Researcher: What surface does the binder cover?

Modeller: A patch of loops, a short strand and neighbouring helices on a bacterial macro domain-containing protein. All structures and binding outcomes here are computed predictions rather than experimental measurements.

Researcher: The target sequence is: MPEITFVRGDATTPQGKGPKIIAHVCNDIGGWGKGFVLALSRRLPEPERAYRAWHRDRAHNDFGLGALQLVPVGPRTWVANMVGQRGTRTGGKGVPVRYEAIDTALAGLADRALELRASVHMPRIGCGLAGGTWSRVEPLVTGRLAARGIAVTVYDLGDHAGNGAGGPDRVGA

The starting 64-residue minibinder is: DLEEFAEFMLELRRAFRRYKETGDEEDRREMERFRRRLERLKEENPNNPWIQVKFKVAERMLSR

Each design alters the incumbent, the best binder so far. What is your verdict on glutamate 3 to aspartate with glutamate 7 to valine?

Modeller: Neutral; predicted binding is flat, so the incumbent stays. In binder helix 1, Asp3 gains a salt bridge to target Arg86, while Val7 gives up one to target Arg98. The two may cancel.

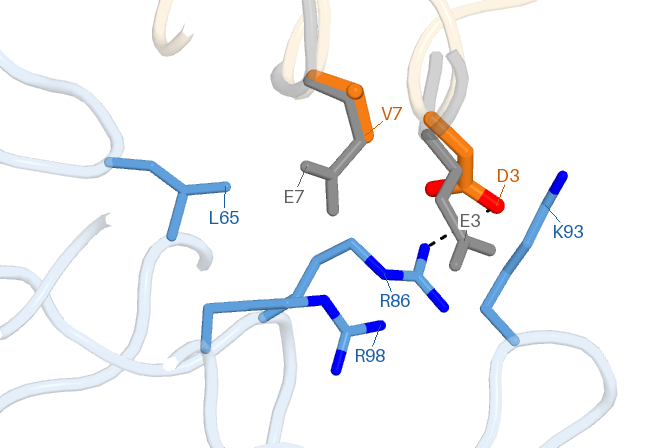
Glutamate 3 to aspartate and glutamate 7 to valine, old side chains gray and new orange, with target Arg86, Lys93 and Arg98 in blue. Each close-up shows one of several predicted models, with close polar atoms joined by dashes; a bond that most other predictions lack is treated as absent in the text.

Researcher: Would you anticipate weaker binding from tryptophan 50 to alanine?

Modeller: Yes, weaker binding is predicted. Trp50, in binder helix 3, rests against target Arg58, and alanine probably offers too little surface to replace it. The variant cannot be placed reliably.

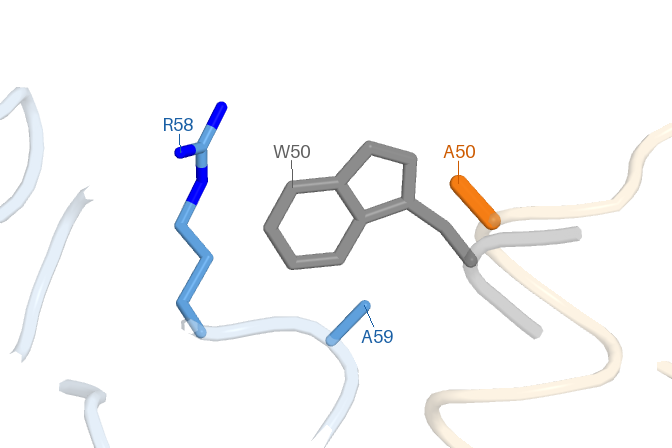
Tryptophan 50 to alanine, with target Arg58 and Ala59.

Researcher: True or false: glutamate 7 to aspartate with valine 53 to glycine changes binding very little.

Modeller: False; predicted binding improves, making this the incumbent. The shorter acid switches its salt bridge from target Arg98 to Arg86. Gly53 only grazes target Ala59 and His60, where valine packed, while binder Lys20, Trp50 and Val57 gain contacts. Either substitution could be responsible.

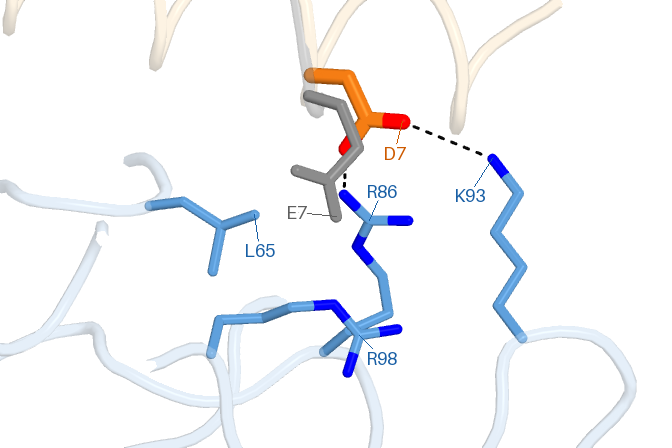
Glutamate 7 to aspartate, with target Arg86 and Arg98.

Researcher: Does leucine 10 to arginine improve the fit?

Modeller: No, modelled binding worsens greatly. Binder Leu10 nestles against target Leu65, Glu100 and Ala101. No dependable arrangement emerges with arginine, whose length and charge probably suit this partly nonpolar spot poorly.

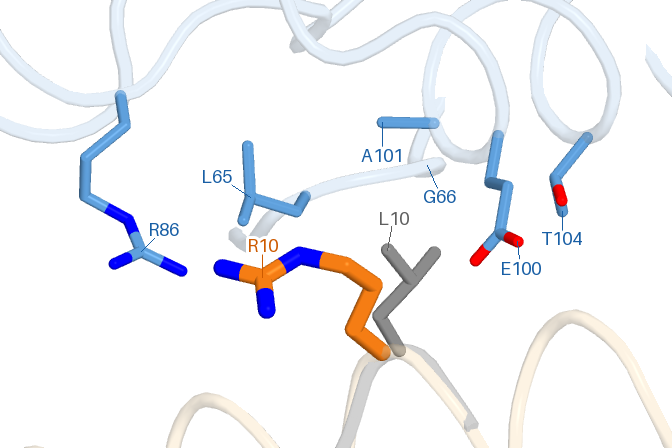
Leucine 10 to arginine, overlaid on the earlier design's pose, with target Leu65, Glu100 and Ala101.

Researcher: Is binding worse or better with arginine 17 to glutamate and lysine 20 to glutamate?

Modeller: Far worse, by prediction. Both original helix 1 residues form salt bridges with target Asp111. The variant's placement is uncertain, but two acids would plausibly repel that aspartate.

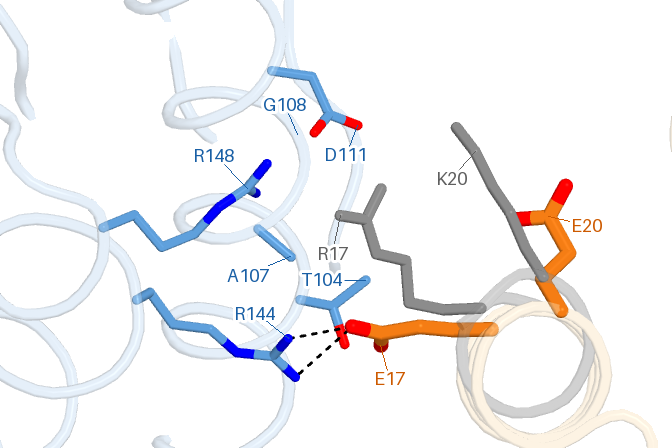
Arginine 17 and lysine 20 to glutamate, with target Ala107 and Asp111.

Researcher: How would you judge glutamate 3 to aspartate with glutamate 21 to glycine?

Modeller: Unfavourable; computed binding drops. Binder Asp3 pairs with target Arg86 and Lys93, which glutamate only brushed. However, salt bridges disappear between binder Glu21 and target Arg144, and binder Lys20 and target Asp111. Glycine may also loosen helix 1.

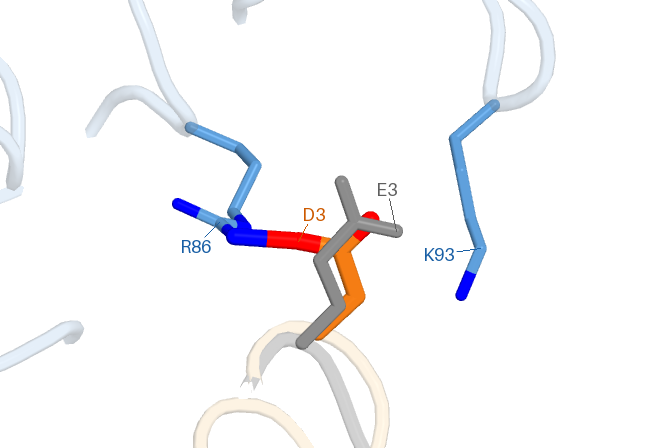
Glutamate 3 to aspartate, with target Arg86 and Lys93.

Researcher: Should we expect weaker binding from glutamate 43 to aspartate?

Modeller: No, better binding is expected, and this becomes the incumbent. Neither acid at this helix 2 position keeps contact with the target, and binder Lys20 loses its bridge to target Asp111. The contacts don't explain the gain.

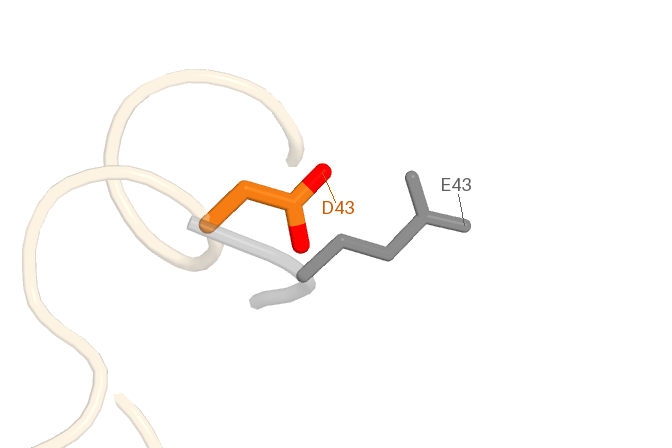
Glutamate 43 to aspartate, with no target residue close enough to draw.

Researcher: True or false: glutamate 11 to histidine with tryptophan 50 to tyrosine makes little difference.

Modeller: False; modelled binding improves, and both carry forward. Binder His11 skims target Glu100, where glutamate had no lasting contact. Binder Tyr50 lies against target Arg58 and Ala59, whereas the incumbent's tryptophan packed only on Ala59. The smaller ring may fit better, or removing an acid may ease repulsion; the effects aren't separated.

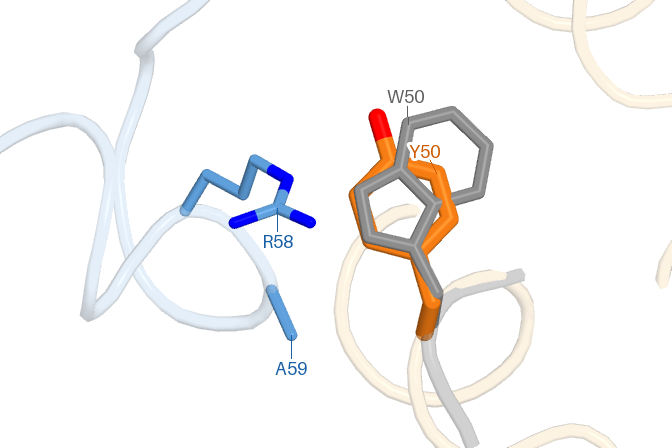
Tryptophan 50 to tyrosine, with target Arg58 and Ala59.

Researcher: Does lysine 54 to histidine with valine 57 to asparagine improve complementarity?

Modeller: No, predicted binding falls sharply. From helix 3, Lys54 hydrogen-bonds to the target backbone at Arg58, Asn61 and Phe63, and its own backbone bonds to target Ala59. Histidine loses the Asn61 and Ala59 bonds. Binder Asn57 bonds to the Asn61 backbone but gives up valine's packing on target His60 and Asn61. Lysine's flexible, charged tip probably suits this loop's carbonyls better.

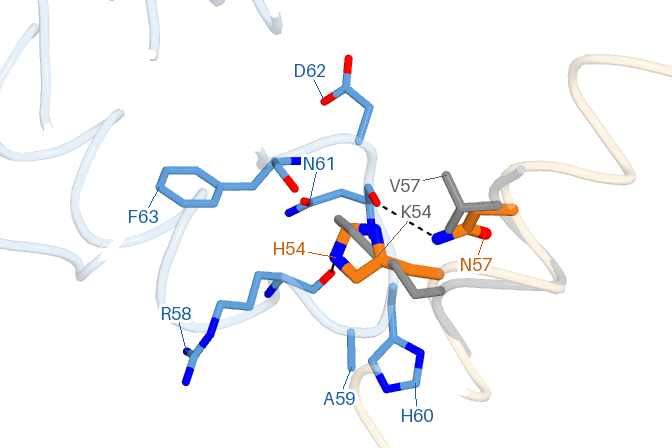
Lysine 54 to histidine and valine 57 to asparagine, with target Arg58 through Phe63.

Researcher: Is binding worse or better with leucine 38 to alanine?

Modeller: Worse, as modelled. Neither side chain in helix 2 steadily touches the target, though binder Leu10 loses its packing against target Glu100. Leu38 may support the binder's fold.

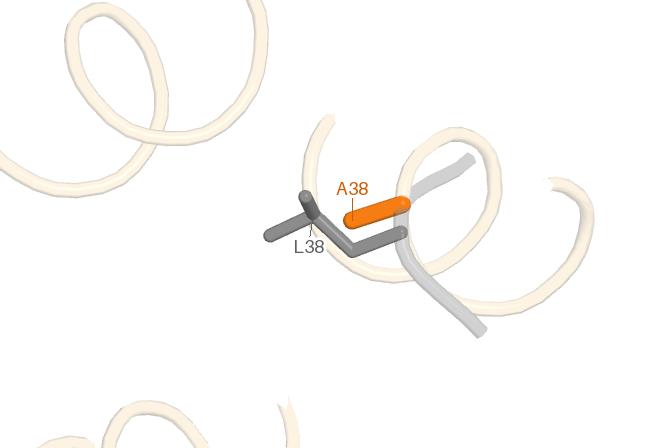
Leucine 38 to alanine, with no target residue near enough to show.

Researcher: Your verdict on lysine 20 to arginine?

Modeller: Neutral; expected binding is about level, and the incumbent stays. The charge is preserved, and neither residue holds a target contact here.

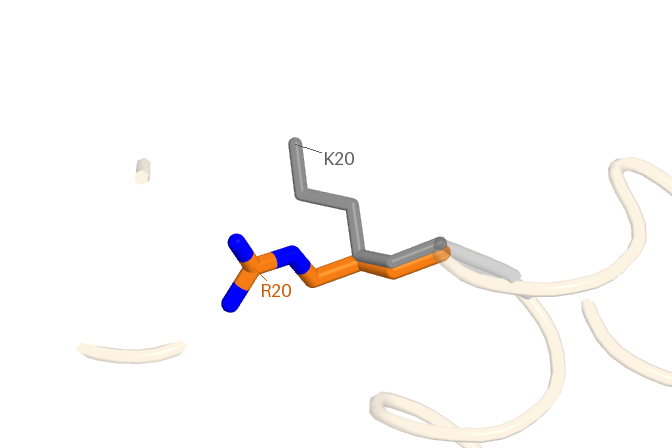
Lysine 20 to arginine, with no target residue within drawing range.

Researcher: Would you anticipate weaker binding from arginine 14 to histidine with lysine 54 to valine?

Modeller: Yes, much weaker binding is anticipated. Binder Arg14 forms a salt bridge with target Asp103 and hydrogen-bonds to target Thr104 and the Glu100 backbone, while Lys54 holds the target loop. The shorter replacements probably weaken both attachments, though the variant has no trustworthy placement.

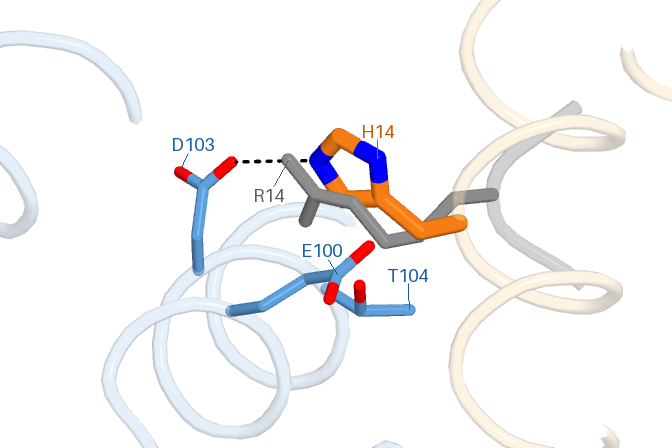
Arginine 14 to histidine, with target Glu100, Asp103 and Thr104.

Researcher: True or false: leucine 10 to phenylalanine with glutamate 21 to leucine changes little.

Modeller: False; computed binding deteriorates badly. Binder Phe10 keeps leucine's partners and adds target Gly66, while position 21, unengaged in the incumbent, just reaches target Arg144. But binder Arg14 loses its salt bridge and hydrogen bonds, perhaps displaced by the ring one helical turn away.

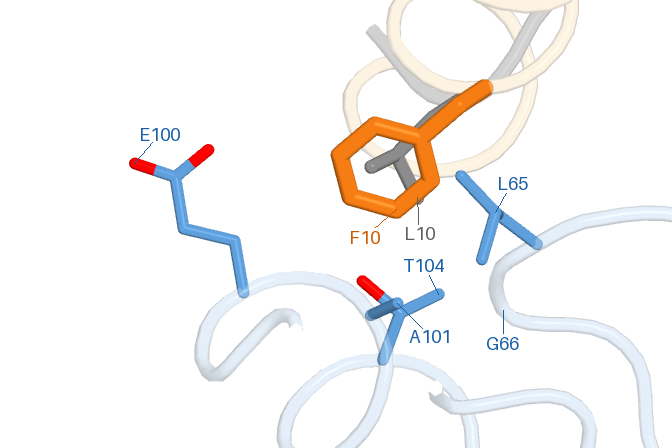
Leucine 10 to phenylalanine, with target Leu65, Gly66, Glu100 and Ala101.

Researcher: Does leucine 10 to tyrosine with arginine 60 to lysine improve the fit?

Modeller: No, predicted binding is far worse. Binder Tyr10 keeps the packing and adds a hydrogen bond to the target's Ala101 backbone, but Lys60 loses arginine's bond to the target's His60 backbone. Binder Arg14 again loses its bonds, pairing instead with target Glu100. That recurrence suggests crowding by the ring, although neither aromatic substitution appears alone.

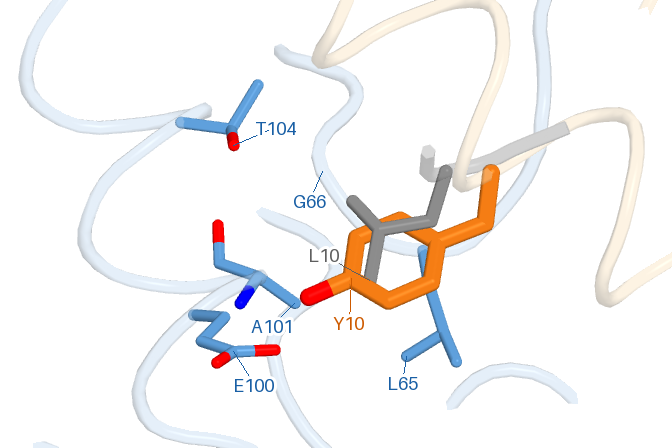
Leucine 10 to tyrosine, with target Leu65, Glu100 and Ala101.

Researcher: Worse or better with leucine 10 to histidine and arginine 13 to histidine?

Modeller: Far worse, in the prediction. Binder Arg13 hydrogen-bonds to the target's Asp62 backbone and lies across target Gly66, Ala67 and Thr104. The variant's position is unresolved, but histidine probably supplies neither arginine's reach nor leucine's nonpolar packing.

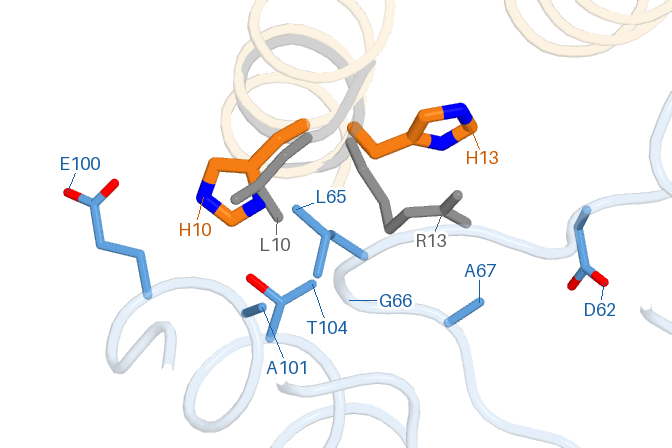
Leucine 10 and arginine 13 to histidine, overlaid on the earlier design's pose, with target Asp62, Leu65 and Thr104.

Researcher: How would you judge arginine 13 to asparagine with arginine 17 to histidine?

Modeller: Strongly unfavourable; modelled binding drops steeply. Of arginine's partners, binder Asn13 retains only a glancing contact with target Thr104. Binder His17 loses the packing on target Ala107 and the bridge to Asp111. Both seem too short, and new contacts from binder Glu3 and Leu10 don't compensate.

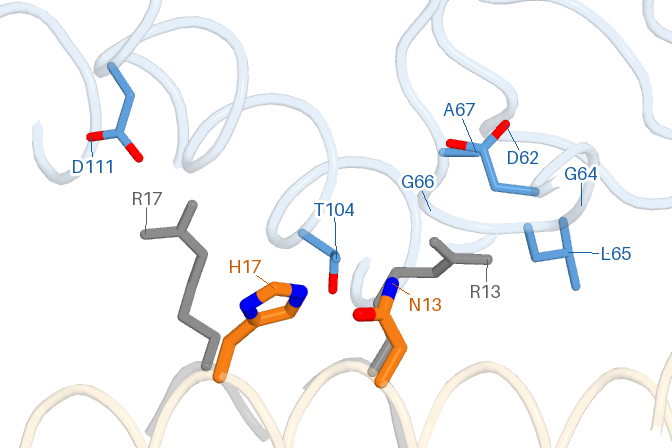
Arginine 13 to asparagine and arginine 17 to histidine, with target Asp62, Thr104 and Asp111.

Researcher: Which design is best overall?

Modeller: The one carrying Asp7, His11, Asp43, Tyr50 and Gly53. It is predicted to bind far better than the start, with a confidently modelled interface. Its sequence is: DLEEFADFMLHLRRAFRRYKETGDEEDRREMERFRRRLERLKDENPNNPYIQGKFKVAERMLSR

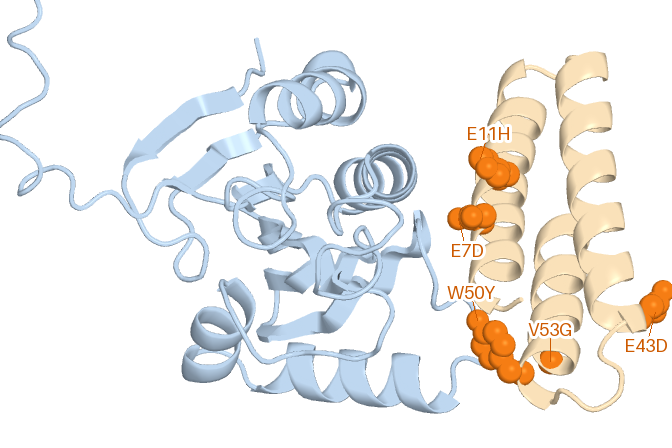
The final complex, target pale blue and binder pale orange, with side chains that differ from the start as orange spheres.

Researcher: What does this target want from a binder?

Modeller: On helix 1, the predictions favour a medium-sized nonpolar residue, Leu10, against target Leu65 and Ala101. Beside it they favour long, positive side chains: Arg13 reaching the target's Asp62 backbone, Arg14 its Asp103 and Arg17 its Asp111. An acid at binder position 7 pairs with target Arg86.

On helix 3, they favour an aromatic ring at 50 and nonpolar Val57 against the target loop, with Lys54 and Arg60 donating hydrogen bonds to its backbone. Much of this rests on paired substitutions, so individual contributions remain uncertain.

They disfavour arginine or rings at binder position 10, acids facing target Asp111, shorter replacements for the interface arginines and Lys54, and alanine at binder position 50 or 38, even though the latter has no steady contact with the target.